# Reviewing a minibinder against ribonuclease P from Heteroderinae

The site on this ribonuclease P from Heteroderinae posed a problem of mixed chemistry. Aliphatic and aromatic side chains lay among histidines, an aspartate and exposed backbone groups, so a binder had to cover greasy surface while satisfying polar neighbours. The target sequence may represent only one domain of the protein.

Target: MMEKRRWRASQGGMEPGKVHKLTVNLEFGGVRVERFTFEDFQALVDSAIGRVLGTSAPTYAVCSFDGHAMRGALLADGADLHILWAALSVYGMHFEQPMAFHLYSVHKQRQIE

Starting binder, 81 residues: ELVDVEFKDEKEAYMLDVRFLGRAIWDERIPKRLGFSKEELEEIEKKIEELKNAKSEEELKKKAFEVRIKLRKTYKKNNVQ

At the start, binder helix 1 lay across target His82, Trp85 and Leu103, helix 2 reached Leu53 and Ile83, and helix 4 met Val90. Nothing was measured in a laboratory; all structures and outcomes were computed. A script chose the binder substitutions, and each mutant was made from and compared with the working design, the best up to that point.

## Aspartate 4 to glutamate, arginine 72 to phenylalanine

Binder Asp4, in the N-terminal loop, had no lasting partner. Arg72, in helix 4, rested on target Val90 and hydrogen-bonded to the Met99 backbone. In terms of predicted binding, the pair was a step backward and was dropped. The mutant could not be placed reliably. Phenylalanine cannot supply arginine's side-chain hydrogen bond, which may have mattered.

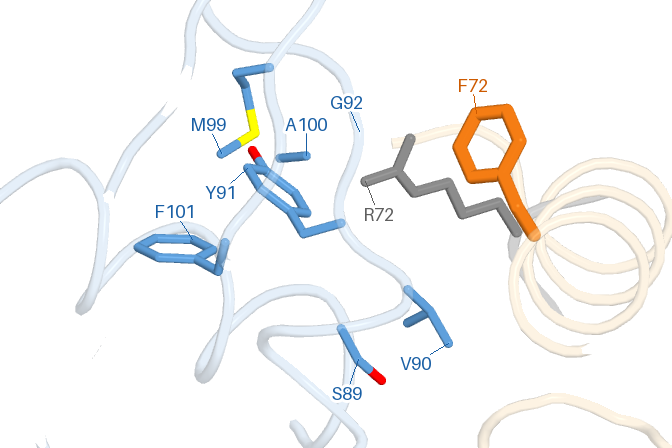
Arginine 72 to phenylalanine near target Val90 and Met99, with the old side chain gray, the new one orange and target residues blue. Each close-up shows one of several predicted models, with close polar atoms joined by dashes; a bond that most other predictions lack is treated as absent in the text.

## Valine 5 to glutamate, aspartate 27 to tyrosine

Binder Val5 grazed target His107, while Asp27, in the loop after helix 1, hydrogen-bonded to His82 and touched Ile83. The computed call was greatly weakened binding, and the working design stood. No dependable arrangement emerged. A bulky ring may have been a poor replacement for the short carboxylate beside the histidine.

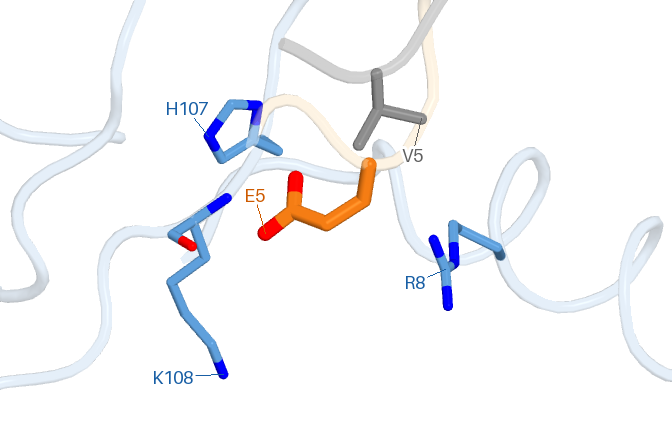
Valine 5 to glutamate, overlaid on the earlier pose, near target Arg8, His107 and Lys108.

## Alanine 13 to leucine, arginine 68 to lysine

Binder Ala13, in helix 1, just reached target Leu103. Arg68, in helix 4, lay against Trp85 and Ser89 and hydrogen-bonded to the Ser89 and Phe101 backbones. Introducing both substitutions gave a predicted improvement, and they entered the working design. The binder shifted, and Leu13 covered target Leu103 and Tyr104, while Lys68 kept only faint contacts. Added nonpolar coverage of the strand plausibly outweighed the lost hydrogen bonds.

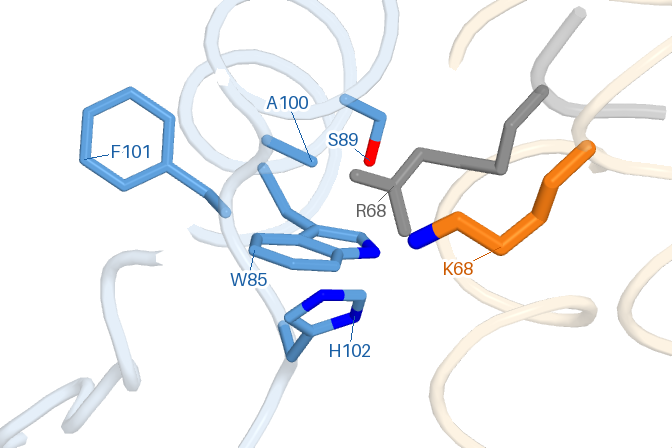
Arginine 68 to lysine beside target Trp85, Ser89 and Phe101.

## Arginine 19 to glutamate, leucine 34 to tryptophan

Binder Arg19, in helix 1, leaned on target Trp7, and Leu34, in helix 2, skimmed Val52 and Val90. Our calculations indicated that the pair favored complex formation, so both were carried forward. Glu19 still met Trp7. Trp34 spread across target Val52, Ala86 and Val90 and hydrogen-bonded to the Val52 backbone. An indole offers both greasy surface and a donor, making it the likelier contributor, though it was never tested alone.

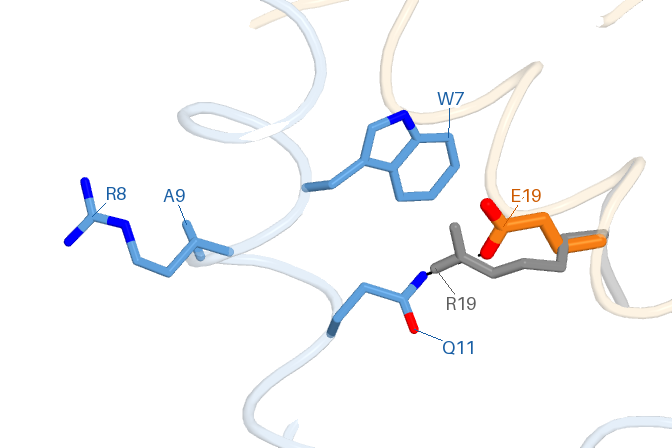
Arginine 19 to glutamate near target Trp7 and Arg8.

## Glutamate 19 to methionine, arginine 72 to tyrosine

Binder Glu19 touched target Trp7, and Arg72 now hydrogen-bonded to the Ser89 backbone while resting on Val90. Had these substitutions been adopted, the target was predicted to be held far more weakly. Met19 moved to target Gln11, and Tyr72 kept Val90 but lost the hydrogen bond. As with phenylalanine, a ring may have been unable to replace arginine's flexible polar reach.

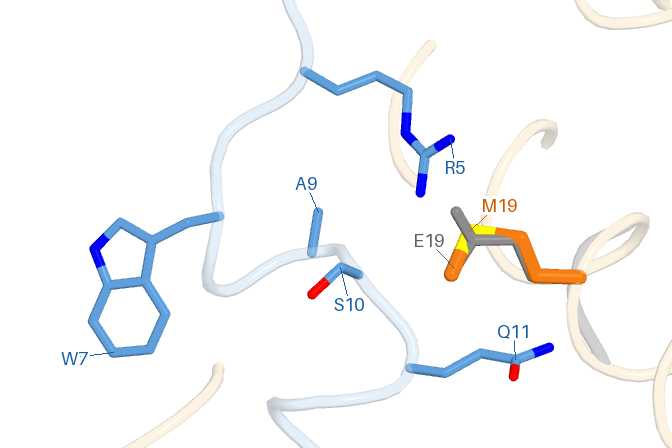
Glutamate 19 to methionine near target Trp7 and Gln11.

## Aspartate 4 to lysine, leucine 16 to phenylalanine

Binder Asp4 brushed target His107, and Leu16, in helix 1, sat among Trp7, Leu103 and Val106. For modelled binding, this mutant was a step down and was set aside. Lys4 met His107, while Phe16 touched Met14 and Val106. The binder moved, gaining N-terminal contacts but separating its Leu13, Phe20 and Leu71 from target Tyr104, Val106 and Val90, respectively. The larger ring may have displaced helix 1.

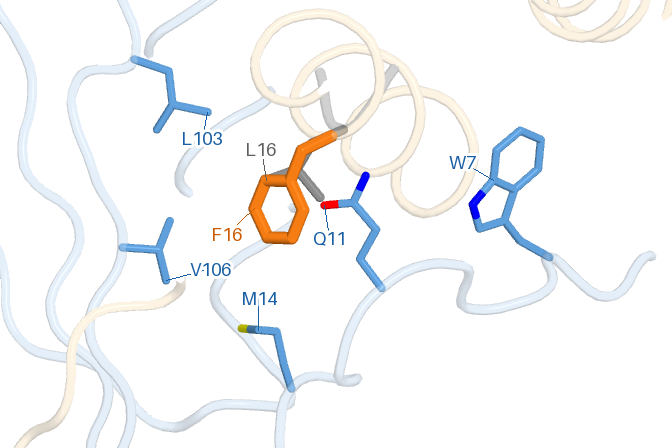
Leucine 16 to phenylalanine among target Trp7, Met14, Leu103 and Val106.

## Leucine 21 to tyrosine, alanine 24 to aspartate

In binder helix 1, Leu21 lay against target Trp85 and Ala86, and Ala24 against His82 and Ile83. The prediction was much weaker binding, and neither substitution was kept. The complex had no trustworthy geometry. Crowding by tyrosine or burial of a charge beside Ile83 could each have been responsible.

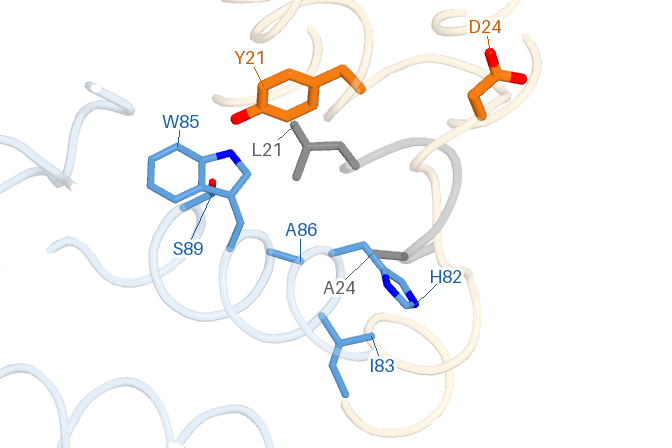
Leucine 21 to tyrosine and alanine 24 to aspartate, overlaid on the earlier pose, facing target His82, Ile83, Trp85 and Ala86.

## Isoleucine 30 to tryptophan, arginine 33 to glutamate

In binder helix 2, Ile30 touched target Ile83, while Arg33 lay along Leu53 and hydrogen-bonded to the Arg51 and Leu53 backbones. Making both substitutions brought a predicted decline, so they were discarded. Trp30 reached widely, from target Val52 to Val90, but binder Trp34 lost Ala86 and Tyr75 lost Val90. Glu33, unable to donate to backbone carbonyls, disengaged. The new ring apparently competed with its neighbours for surface already covered.

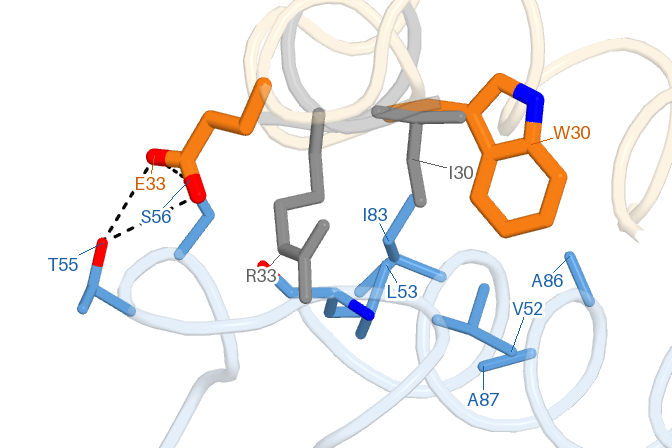
Isoleucine 30 to tryptophan and arginine 33 to glutamate near target Val52, Leu53 and Ile83.

## Leucine 16 to lysine, phenylalanine 20 to alanine

Binder Leu16 contacted target Trp7, Leu103 and Val106. One turn along, Phe20 nestled among Met14, Leu81, His82, Trp85 and Val106. Our calculations indicated that this pair strongly disfavored the complex, and it went no further. Lys16 turned to hydrogen-bond with the target Gly12 backbone, and Ala20 retained only His82. Together they probably stripped the interface of its hydrophobic centre.

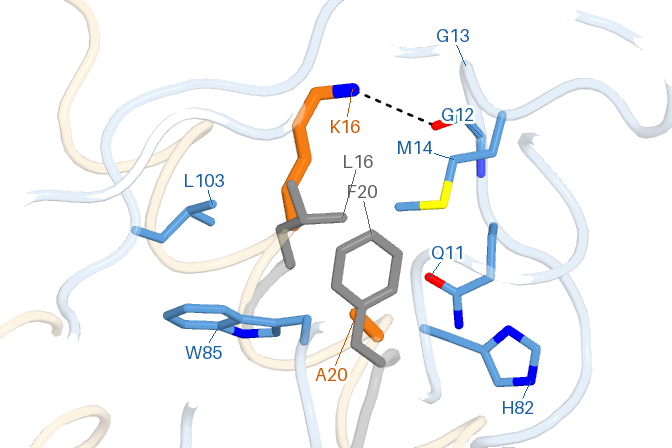
Leucine 16 to lysine and phenylalanine 20 to alanine near target Gly12, His82, Trp85 and Leu103.

## Aspartate 17 to glutamate, leucine 21 to isoleucine

Binder Asp17, in helix 1, touched and hydrogen-bonded to target Trp85, and Leu21 lay on Trp85 and Ala86. With these substitutions, the target was expected to be held more tightly, and the mutant became the working design. Glu17 hydrogen-bonded to Trp85 through its own backbone and also reached target Leu103, bonding to the backbone there. Ile21 made only light contact. Glutamate's extra methylene seemed to let it bridge the target's helix and strand.

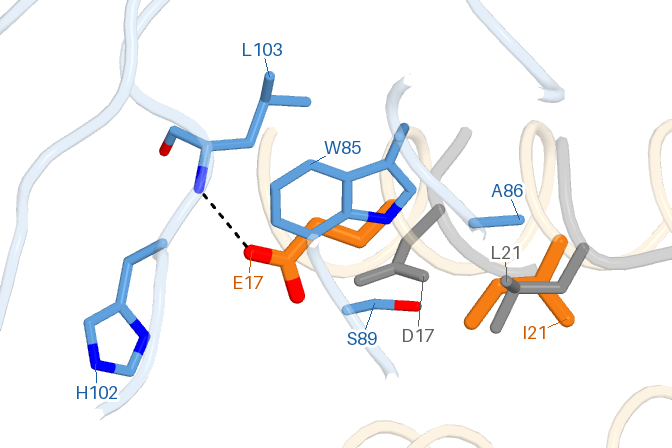
Aspartate 17 to glutamate and leucine 21 to isoleucine beside target Trp85, Ala86 and Leu103.

## Glutamate 17 to aspartate, leucine 71 to isoleucine

Binder Glu17 spanned target Trp85 and Leu103, and Leu71, in helix 4, rested on Val90. In predicted binding, this mutant was a long step backward and was rejected. Asp17 kept Trp85 but lost Leu103, and Ile71 scarcely reached Val90. The reversion supported the value of glutamate's length, although isoleucine's different branching could also have contributed.

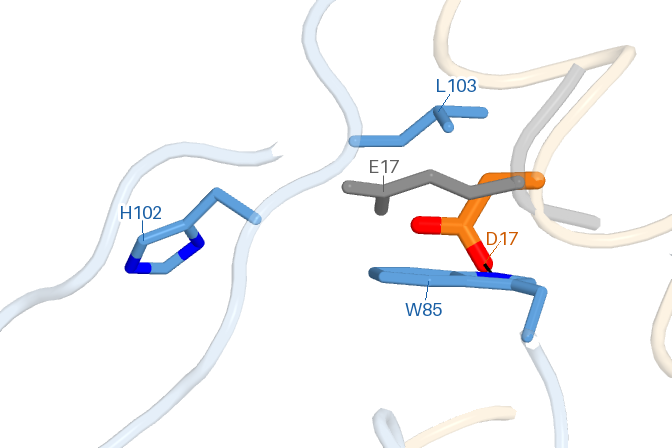
Glutamate 17 to aspartate beside target Trp85 and Leu103.

## Arginine 29 to lysine, leucine 71 to asparagine

Binder Arg29, in helix 2, formed a salt bridge with target Asp80 and touched Ile83; Leu71 covered Val90. Binding was computed to be sharply weakened, leaving the working design unchanged. The binder shifted, Lys29 held no partner, and Asn71 only grazed Val90. Positive charge alone evidently did not preserve the salt bridge, and an amide probably suited valine poorly.

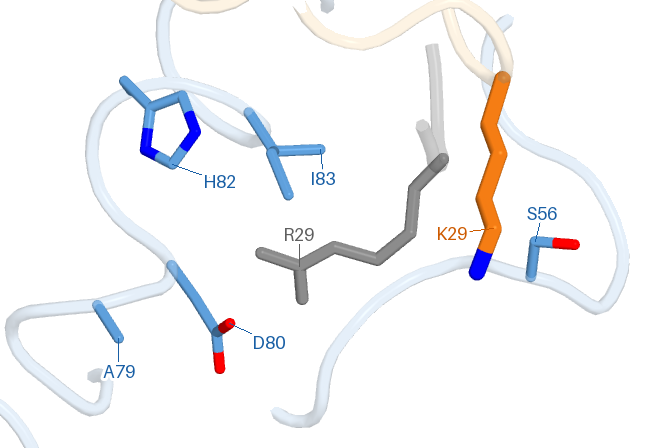
Arginine 29 to lysine near target Asp80 and Ile83.

## Alanine 24 to leucine, leucine 71 to alanine

Binder Ala24 sat against target His82 and Ile83, and Leu71 against Val90. Introducing this pair produced a steep fall in predicted binding, and it was abandoned. In a shifted complex, Leu24 met target Ala86 instead, Ala71 lost contact, and binder Glu17 lost its backbone bond to Trp85. Position 24 may have lacked room, while every replacement of Leu71 had loosened the hold on Val90.

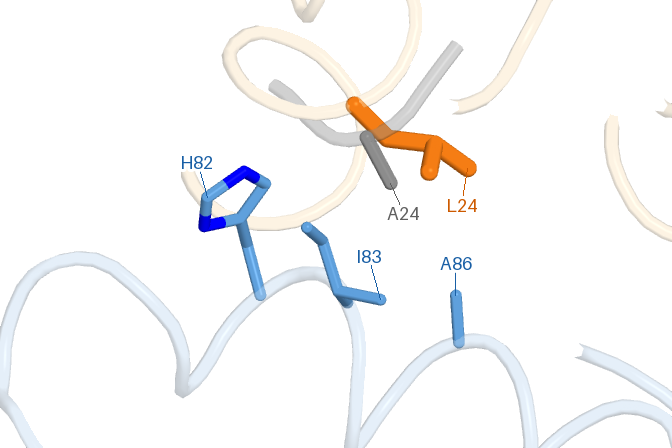
Alanine 24 to leucine near target His82, Ile83 and Ala86.

## Glutamate 1 to serine, lysine 73 to glutamate

Binder Glu1, at the N-terminus, brushed target Lys108 and Gln111; Lys73, in helix 4, had no regular partner. Our calculations indicated that the pair favored association, and both joined the working design. Neither new residue engaged the target persistently, so the contacts did not explain the gain.

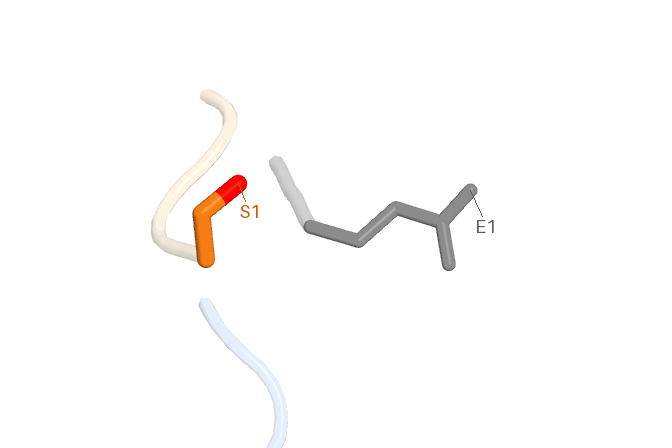
Glutamate 1 to serine, with no target residue close enough to draw.

## Phenylalanine 20 to leucine, arginine 23 to glutamate

Binder Phe20 filled the patch around target Met14 and Trp85, and Arg23, also in helix 1, touched Trp7 and His82. Had the pair been adopted, the target would have been held about equally tightly by prediction, so the working design stayed. Leu20 kept Met14, His82 and Trp85 but lost Leu81 and Val106. Glu23 formed a salt bridge with target Arg8, perhaps offsetting the reduced coverage.

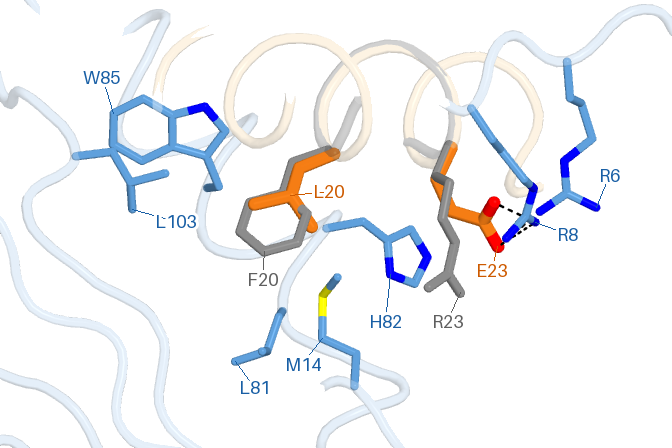
Phenylalanine 20 to leucine and arginine 23 to glutamate near target Arg8, Met14, His82 and Trp85.

## Leucine 13 to histidine, lysine 68 to phenylalanine

Binder Leu13 covered target Leu103 and Tyr104, while Lys68 lightly met Trp85, Phe101 and His102. In terms of modelled binding, the mutant lost ground and was not retained. His13 traded its nonpolar contacts for a hydrogen bond to the Tyr104 backbone. Phe68 settled on Trp85 and Ser89, and the binder moved, taking Glu19 off target Trp7. Either the polar exchange or the added bulk could have been costly.

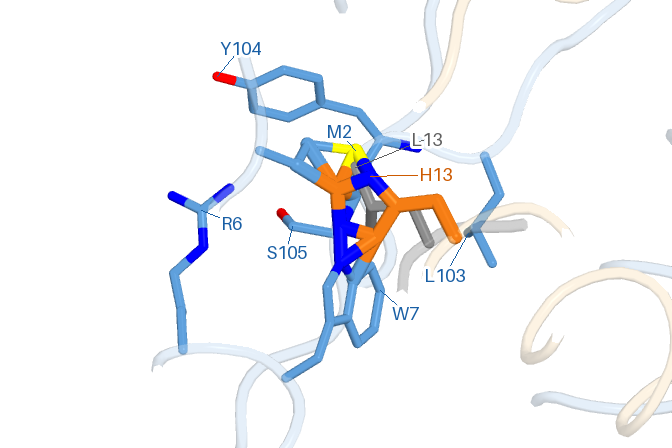
Leucine 13 to histidine beside target Leu103 and Tyr104.

## Phenylalanine 20 to methionine, arginine 23 to leucine

Binder Phe20 again began among target Met14, Leu81, His82, Trp85 and Val106, with Arg23 on Trp7 and His82. The computed call was essentially unchanged binding, and the mutant was not taken up. Met20 preserved most contacts, exchanging Val106 for Leu103, and Leu23 kept His82. The patch appeared to need nonpolar bulk more than an aromatic ring.

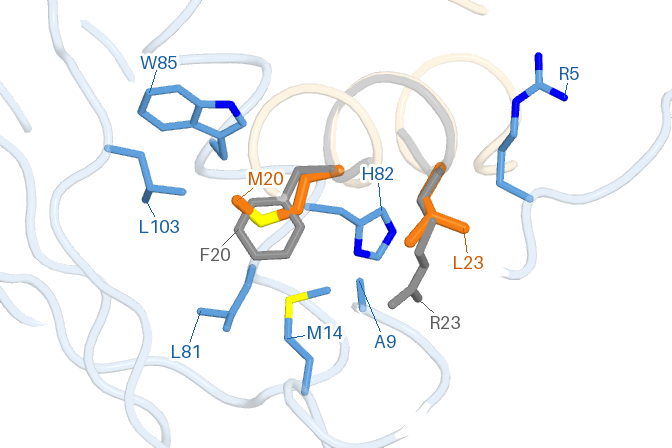
Phenylalanine 20 to methionine and arginine 23 to leucine near target Met14, Leu81, His82 and Trp85.

## Phenylalanine 7 to tyrosine, aspartate 27 to glutamate

Binder Phe7, in the N-terminal loop, skimmed target Val106, and Asp27 hydrogen-bonded to His82 and touched Ile83. Introducing both gave a decline in expected binding, and neither was kept. Tyr7 gained hydrogen bonds to the target Gly13 and Val106 backbones. Glu27 kept His82 but left Ile83, while binder Ala24, Ile30 and Trp34 lost His82, Ile83 and Ala86, respectively. The longer acid may have pushed this region away.

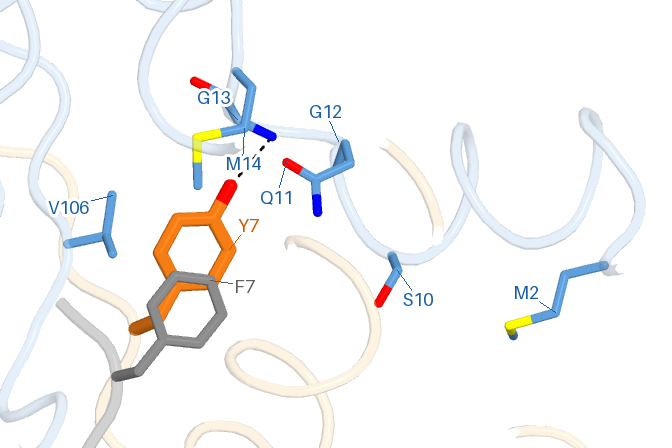
Phenylalanine 7 to tyrosine near target Gly13 and Val106.

## The final design and what the target wanted

The best design carried Ser1, Leu13, Glu17, Glu19, Ile21, Trp34, Lys68 and Glu73. Its predicted binding was far better than that of the start, with a confidently modelled interface.

Final binder: SLVDVEFKDEKELYMLEVEFIGRAIWDERIPKRWGFSKEELEEIEKKIEELKNAKSEEELKKKAFEVKIKLRETYKKNNVQ

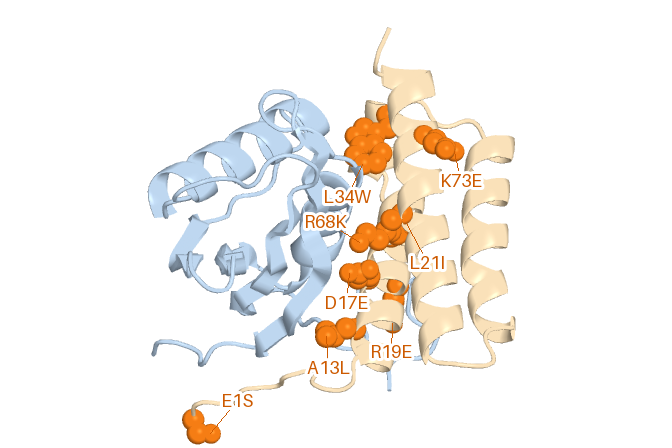
The whole final complex, with the target pale blue, the binder pale orange and side chains differing from the start as orange spheres.

Because substitutions came in pairs, preferences at single positions remained inferences. On binder helix 1, the predictions favored leucines at 13 and 16 against the target's Leu103 strand, glutamate at 17 bridging Trp85 and Leu103, and a sizeable hydrophobe at 20, where leucine or methionine was tolerated alongside changes at 23. Target His82 and Ile83 appeared best served by a small Ala24 and a short, acidic Asp27.

Farther along the binder, the predictions favored Arg29 for target Asp80, a modest Ile30 on Ile83, and the donors Arg33 and Trp34 for the backbone at Val52 and Leu53. Trp34, Leu71, Arg72 and Tyr75 together enclosed target Val90.

The calculations argued against charge at binder positions 16 and 24, alanine at 20, replacement of Leu71, and new aromatic rings at 16, 21, 27, 30, 68 or 72. Extra contacts on the N-terminal loop did not rescue predicted binding when the helices lost their hold.